Biochemist: The target is a zinc finger CGNR domain-containing protein from Actinomycetota: MDFSHYSDQPVQIAVDLVNTLDAISSEEKLTSPEDVSDFIHGHDGDWCKPGWKADESDLEEVKLLRSRLRQVFDSADEKEAAEVINSILSDAVAVPRLSLHGEGPHLHFETEEDSPAKWLGAVTAMGLTVALIEGGYERFGRCNSSTCADVFVDTSRNRSRRHCSDTCTTRENVAAHRARQRKEV

The starting minibinder is: SEEVKRRMKELIEEVEAAEEPKEAMVIALKAGELLLKNVKDKELIMELFEEFRERYIKFMERYRRAHQ

In silico complex, binder last:
Amino acid sequence: MDFSHYSDQPVQIAVDLVNTLDAISSEEKLTSPEDVSDFIHGHDGDWCKPGWKADESDLEEVKLLRSRLRQVFDSADEKEAAEVINSILSDAVAVPRLSLHGEGPHLHFETEEDSPAKWLGAVTAMGLTVALIEGGYERFGRCNSSTCADVFVDTSRNRSRRHCSDTCTTRENVAAHRARQRKEV
Amino acid sequence: SEEVKRRMKELIEEVEAAEEPKEAMVIALKAGELLLKNVKDKELIMELFEEFRERYIKFMERYRRAHQ
Repeated sequence: MDFSHYSDQPVQIAVDLVNTLDAISSEEKLTSPEDVSDFIHGHDGDWCKPGWKADESDLEEVKLLRSRLRQVFDSADEKEAAEVINSILSDAVAVPRLSLHGEGPHLHFETEEDSPAKWLGAVTAMGLTVALIEGGYERFGRCNSSTCADVFVDTSRNRSRRHCSDTCTTRENVAAHRARQRKEV
Repeated sequence: SEEVKRRMKELIEEVEAAEEPKEAMVIALKAGELLLKNVKDKELIMELFEEFRERYIKFMERYRRAHQ
């Protein structure tokens, strides 16, 4: 079965959420409940999204979820990653629901609770589950840079991605080129 | 059709036998896709999926109880 349409946006939501905290500098992009609300609204789509205003409790719960999502990427193997995903699904009480409106009928996972953290947990865990099944755990990466530890899911054919973005790829390529030039001189 | 209903009963048995939430989620994706690809009647789609959904919820309740 091809489930790829269940992973594109949900995976991007998971990756973007993890990367709101710079693991090297400790720079935090989620500093207020409004930042959580803005994050959710910035990732809208066909999925059912309640109109939330996050509060301080929501902020703390979302930051906790972010840490657990990073654990998926920091796992030693697929089994550890799956255990973290299972815990996220269990805590969110992620339940399948069919949507028969919007851009077309589709399945998604959500919670009955009106909670940003529960909703994000269900959506992101679904995306990472599908990515894991269809692409394997080796596609789950961390940026290979001295100044960036952002996560990504590698969708390239030959699984060659080393960096979270083109910006980091360019920066590291320039640094490597300069290092070779210095040694050759 | 009868083939869709038969396959849905099999998926219900699979989710009842699931050991982990991730496994149950995959079974739910299969159930949704089966119905959306093979059934045109929206009311029938929702009826058959709700039967599956009830068993998914029971699985999740058992799992959470055992891991709490």

Structural biologist: All structures and binding effects here are computed predictions, not measurements.

Biochemist: The binder's E33, in helix 2, touches target F3 and Y6 and hydrogen-bonds to H5 and Y6. How does E33K compare with the starting design?

Structural biologist: It is predicted to underperform, so the parent stays. Lysine keeps only the F3 contact. Trading a hydrogen-bond acceptor for a positively charged donor probably suits this N-terminal loop poorly.

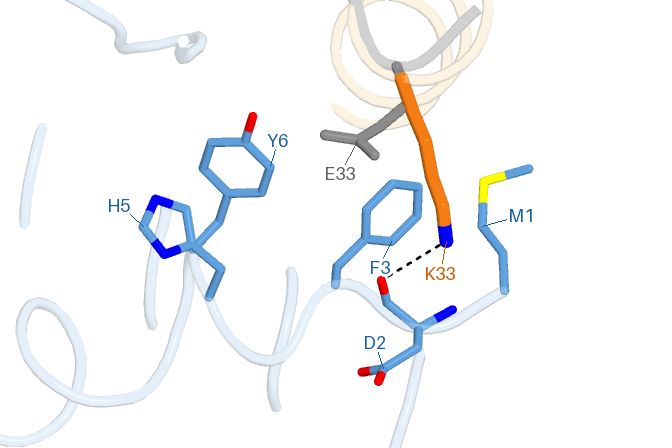
E33K near target F3, H5 and Y6, with the old side chain gray, the new one orange and target residues blue. Here and below, any dashes link polar atoms that lie close in one sampled model; the text counts only contacts that most of the models share.

Biochemist: Do L29E and L34E, both in helix 2, give the target a stronger partner? L29 lies against target F3, Y6, L107 and F109, while L34 has no lasting contact.

Structural biologist: No, a far weaker one in the prediction. E29 retains only L107. A charge among hydrophobic groups is the likely cost, though L34E may contribute.

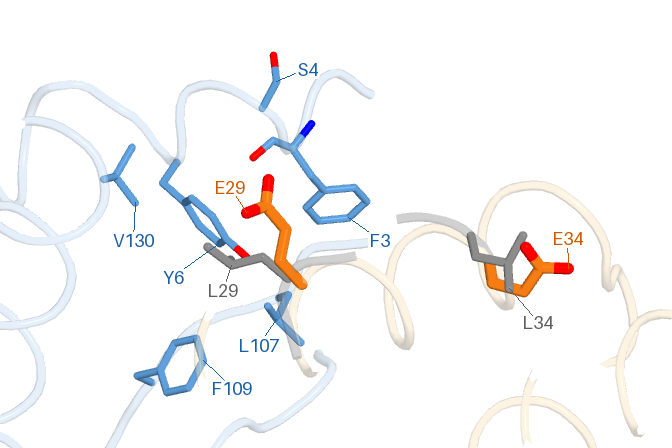
L29E and L34E, with target F3, Y6, L107 and F109.

Biochemist: The binder's L36 meets target L98, P105 and H106. Would I regret ordering L36V?

Structural biologist: Not really; predicted binding is about the same, and the parent stays. The shorter valine reaches only P105, suggesting that the other contacts add little.

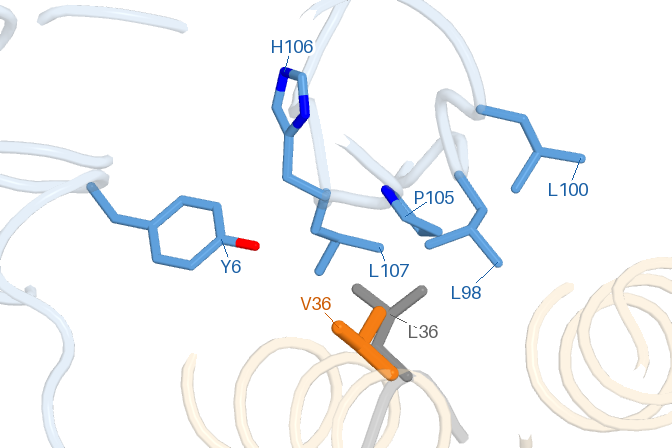
L36V beside target L98, P105 and H106.

Biochemist: Y63, in the binder's helix 3, rests on target S90. Is Y63A worth pursuing?

Structural biologist: No, it is predicted to bind much worse. Alanine hardly reaches S90, and the binder's R64 loses its hydrogen bond to that residue's backbone. The ring may cover this spot and steady its neighbor.

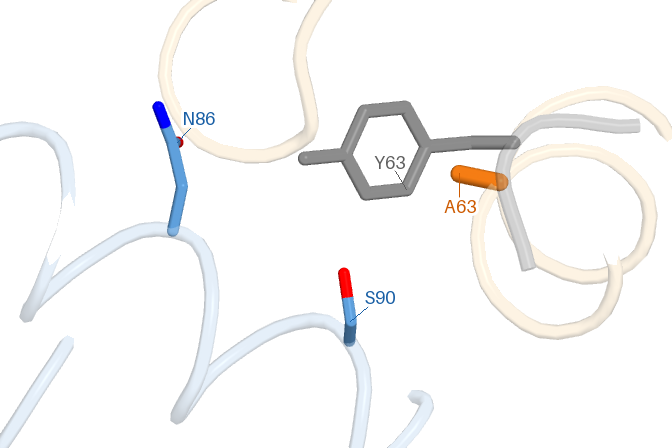
Y63A near target N86 and S90.

Biochemist: K22, early in helix 2, contacts target A82 and T129, and its backbone hydrogen-bonds to N86. How does K22L fare?

Structural biologist: It is predicted to outperform the parent and replaces it. Leucine keeps those interactions and adds target I85. This largely nonpolar patch probably prefers a branched hydrocarbon to a charged chain.

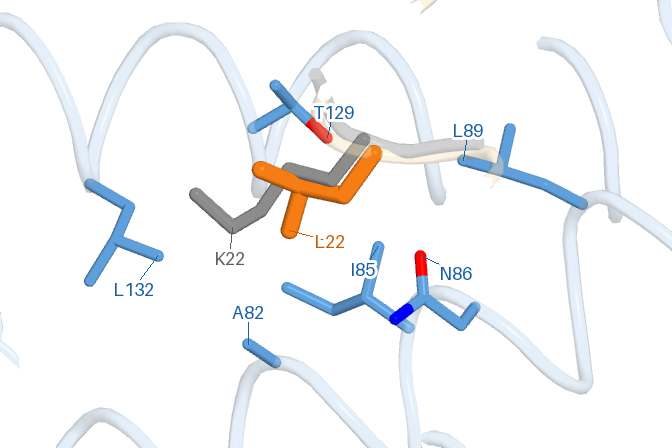
K22L among target A82, I85, N86 and T129.

Biochemist: Do L29F and F59W make a stronger partner? L29 now touches target F3, Y6, L107 and V130, while F59, in helix 3, has no stable contact.

Structural biologist: Yes, a stronger one as modelled, and this becomes the parent. F29 also reaches target M1, F109 and M126, while W59 stays off the interface. The binder's R53 gains a salt bridge to target E112, and its M60 meets S90. Fuller filling of the hydrophobic pocket is plausible, but neither substitution is tested alone.

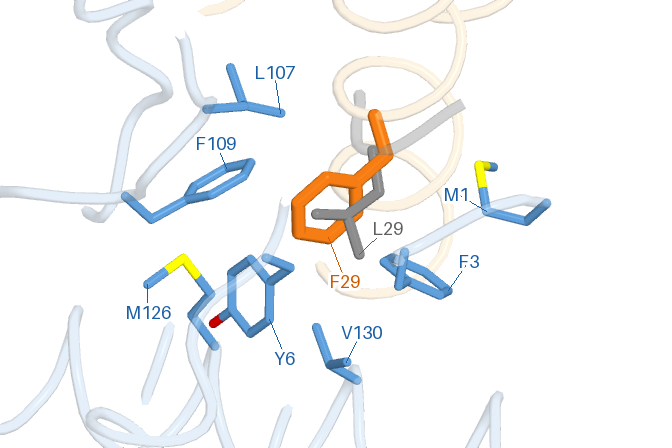
L29F among target M1, F3, Y6, L107, F109, M126 and V130.

Biochemist: Would I regret E20D with E43D? The binder's loop residue E20 now only grazes target N86, and E43, in helix 3, makes no regular contact.

Structural biologist: Not really; computed binding is essentially unchanged, so neither is kept. D20 touches and hydrogen-bonds to N86, but an exposed bond may gain little over one with water.

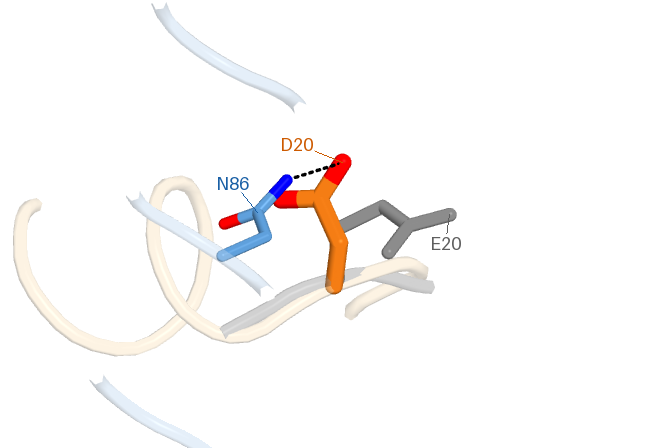
E20D beside target N86.

Biochemist: Is K9R with K42E worth pursuing? K9, in helix 1, has no lasting target contact, and K42, in helix 3, leans on target L100.

Structural biologist: Not for binding, which is predicted to stay level. R9 remains uninvolved and E42 still meets L100. That contact probably uses the side chain's carbon stem, whichever charge it carries.

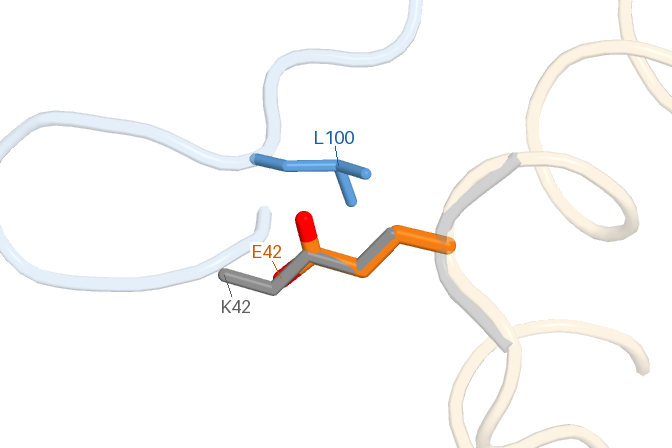
K42E beside target L100.

Biochemist: How does E20D with K58A compare? E20 skims target N86, and K58, in helix 3, has no consistent contact.

Structural biologist: It is expected to match the parent, which stays. D20 touches N86, here without a hydrogen bond, and A58 remains off the interface, where trimming a side chain apparently costs little.

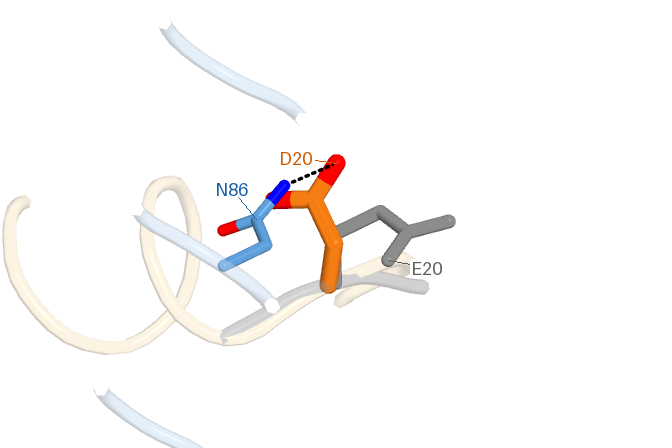
E20D with target N86.

Biochemist: Do L22W and Y63W make a stronger partner? L22 sits against target A82 and T129, and Y63 against S90.

Structural biologist: No, the predicted partner is far weaker. W22 keeps its backbone bond to N86 but trades A82 and T129 for I133. W63 still touches S90, though the binder's M60 no longer does. Tryptophan may be too bulky at 22, but either substitution could be responsible.

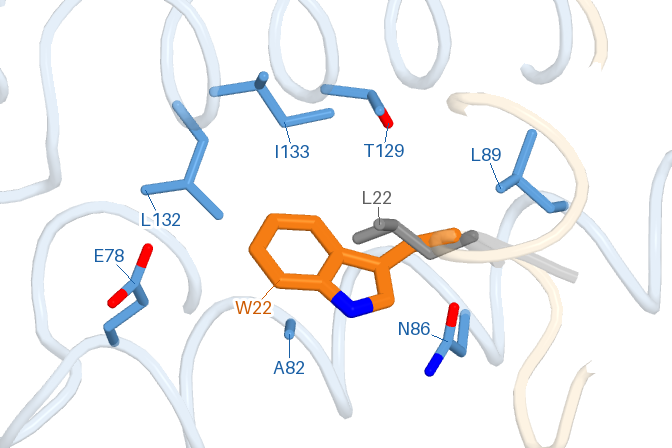
L22W near target A82, N86, T129 and I133.

Biochemist: P21, at the start of helix 2, nestles against target N86 and L89. Would I regret P21Q?

Structural biologist: Probably; modelled binding drops sharply. Glutamine keeps only L89, while the binder's L22 loses A82 and its M60 loses S90. Proline's compact, rigid ring likely both fits the surface and sets the start of the helix.

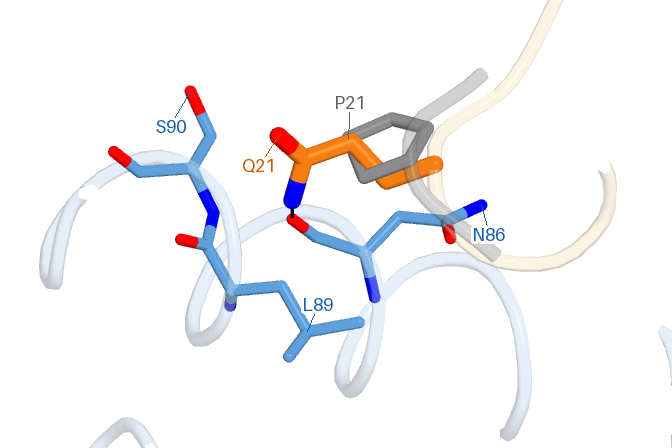
P21Q near target N86, L89 and S90.

Biochemist: The binder's R64 hydrogen-bonds to the backbone of target S90 and touches V93. Is R64F worth pursuing?

Structural biologist: No, it is predicted to bind far worse. Phenylalanine touches both residues but cannot donate that hydrogen bond. The backbone at the end of this target helix seems to need a polar partner.

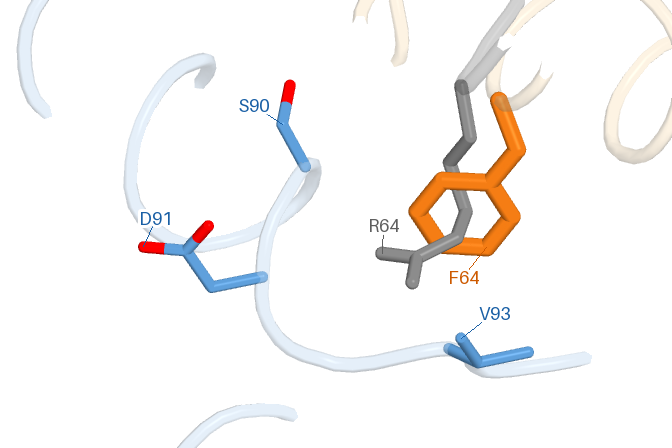
R64F near target S90, D91 and V93.

Biochemist: How does L11Y with E20D fare? L11, in helix 1, has no regular target contact, and E20 just brushes target N86.

Structural biologist: It is predicted to match the parent and is not kept. D20 touches N86 again, and Y11 makes no lasting contact, so its ring presumably has nothing to offer the target.

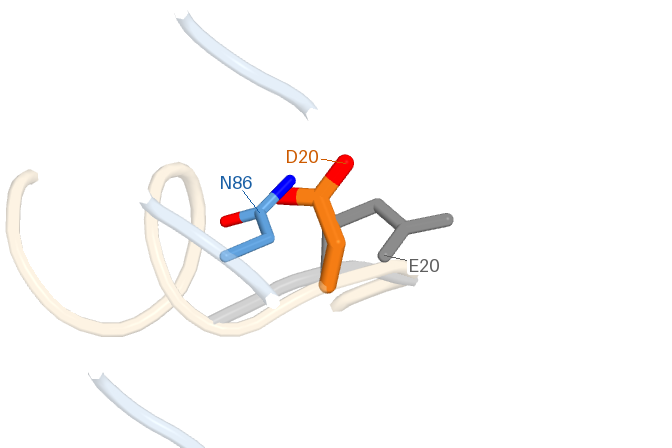
E20D next to target N86.

Biochemist: The binder's E33 now hydrogen-bonds to the backbone of target D2, close to that residue's negative charge. Does E33D make a stronger partner?

Structural biologist: No, an equivalent one by prediction, so E33 stays. Aspartate loses the bond and remains near D2, while the binder's L36 picks up target H5 and its K37 meets D2. These may compensate, or the bond may matter little.

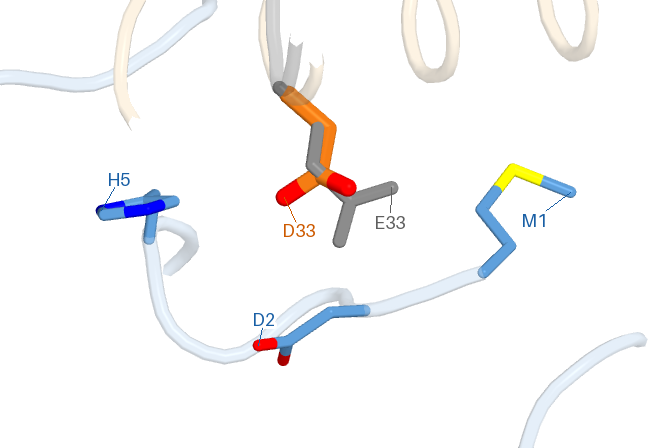
E33D near target M1, D2 and H5.

Biochemist: The binder's F29 is surrounded by target M1, F3, Y6, L107, F109, M126 and V130. Would I regret F29T?

Structural biologist: Probably; predicted binding falls steeply. Threonine holds only F3, Y6 and L107. Small and partly polar, it likely leaves the pocket underfilled, which supports the need for a large hydrophobic group here.

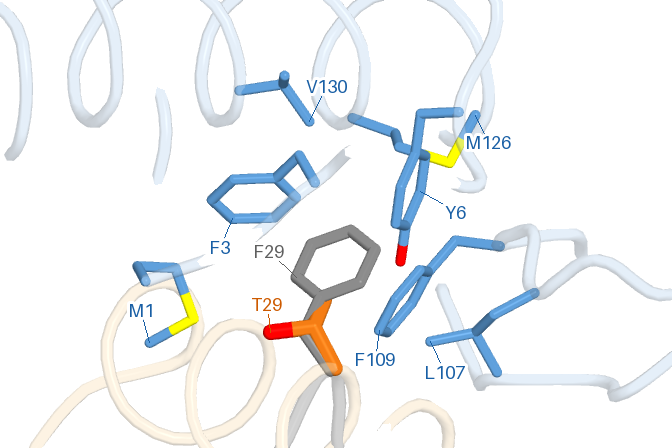
F29T among target M1, F3, Y6, L107, F109, M126 and V130.

Biochemist: Is E43D alone worth pursuing? The binder's E43 has no stable target contact.

Structural biologist: Not for binding; the prediction hardly moves. Aspartate keeps the charge and likewise stays clear of the target.

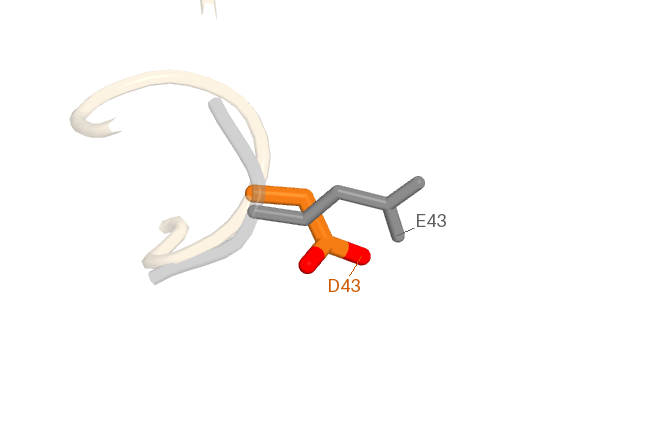
E43D, with no target residue close enough to draw.

Biochemist: How does E20D with H67N compare? E20 grazes target N86, and H67, near the binder's C-terminus, has no persistent contact.

Structural biologist: It is expected to match the parent, which stays. D20 touches N86 and N67 remains uninvolved. Both positions appear peripheral.

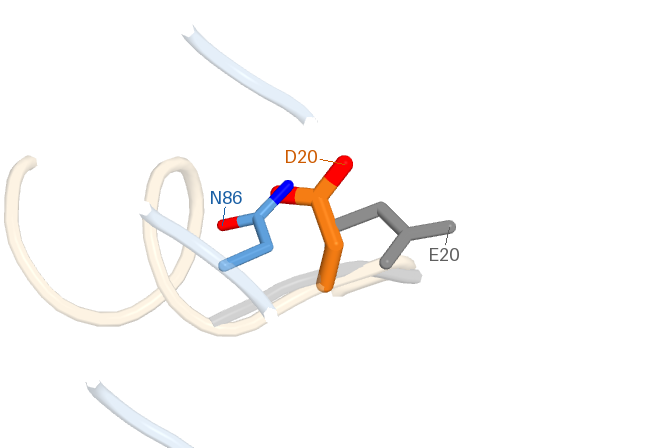
E20D alongside target N86.

Biochemist: Which design is best overall?

Structural biologist: The one carrying K22L, L29F and F59W. It is predicted to bind far better than the start, with a confidently modelled interface: SEEVKRRMKELIEEVEAAEEPLEAMVIAFKAGELLLKNVKDKELIMELFEEFRERYIKWMERYRRAHQ

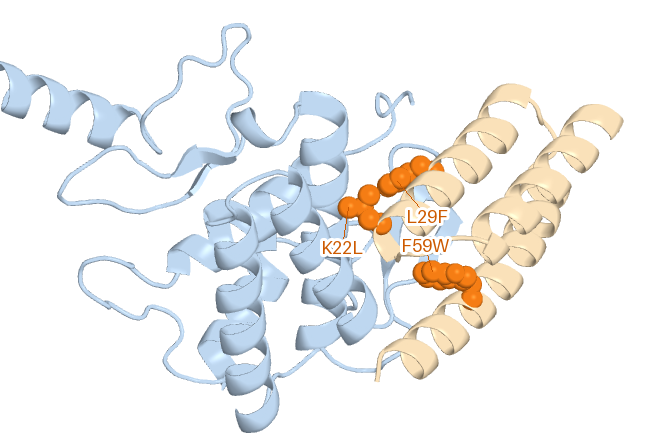
The final complex, with the target pale blue, the binder pale orange and side chains that differ from the start as orange spheres.

Biochemist: What does this target want from a binder?

Structural biologist: The predictions favor a hydrophobic face on helices 2 and 3 with well-placed polar anchors. On the binder, they favor phenylalanine at 29, in the pocket around target F3, Y6, L107 and F109; leucine at 22, against A82 and T129; and proline at 21, against N86 and L89. Near target S90, they favor tyrosine at 63 and hydrogen-bonding arginine at 64. The binder's M25, F49, R53 and Y56 also line the interface, but their importance is untested.

They disfavor small polar or charged residues at binder position 29, lysine at 33, where either acid serves, glutamine at 21, alanine at 63 and phenylalanine at 64, as well as tryptophan at 22 and 63 together. The substitutions tried at 20, 36 and 42, and at the noncontacting positions 9, 11, 43, 58 and 67, leave predicted binding about where it was.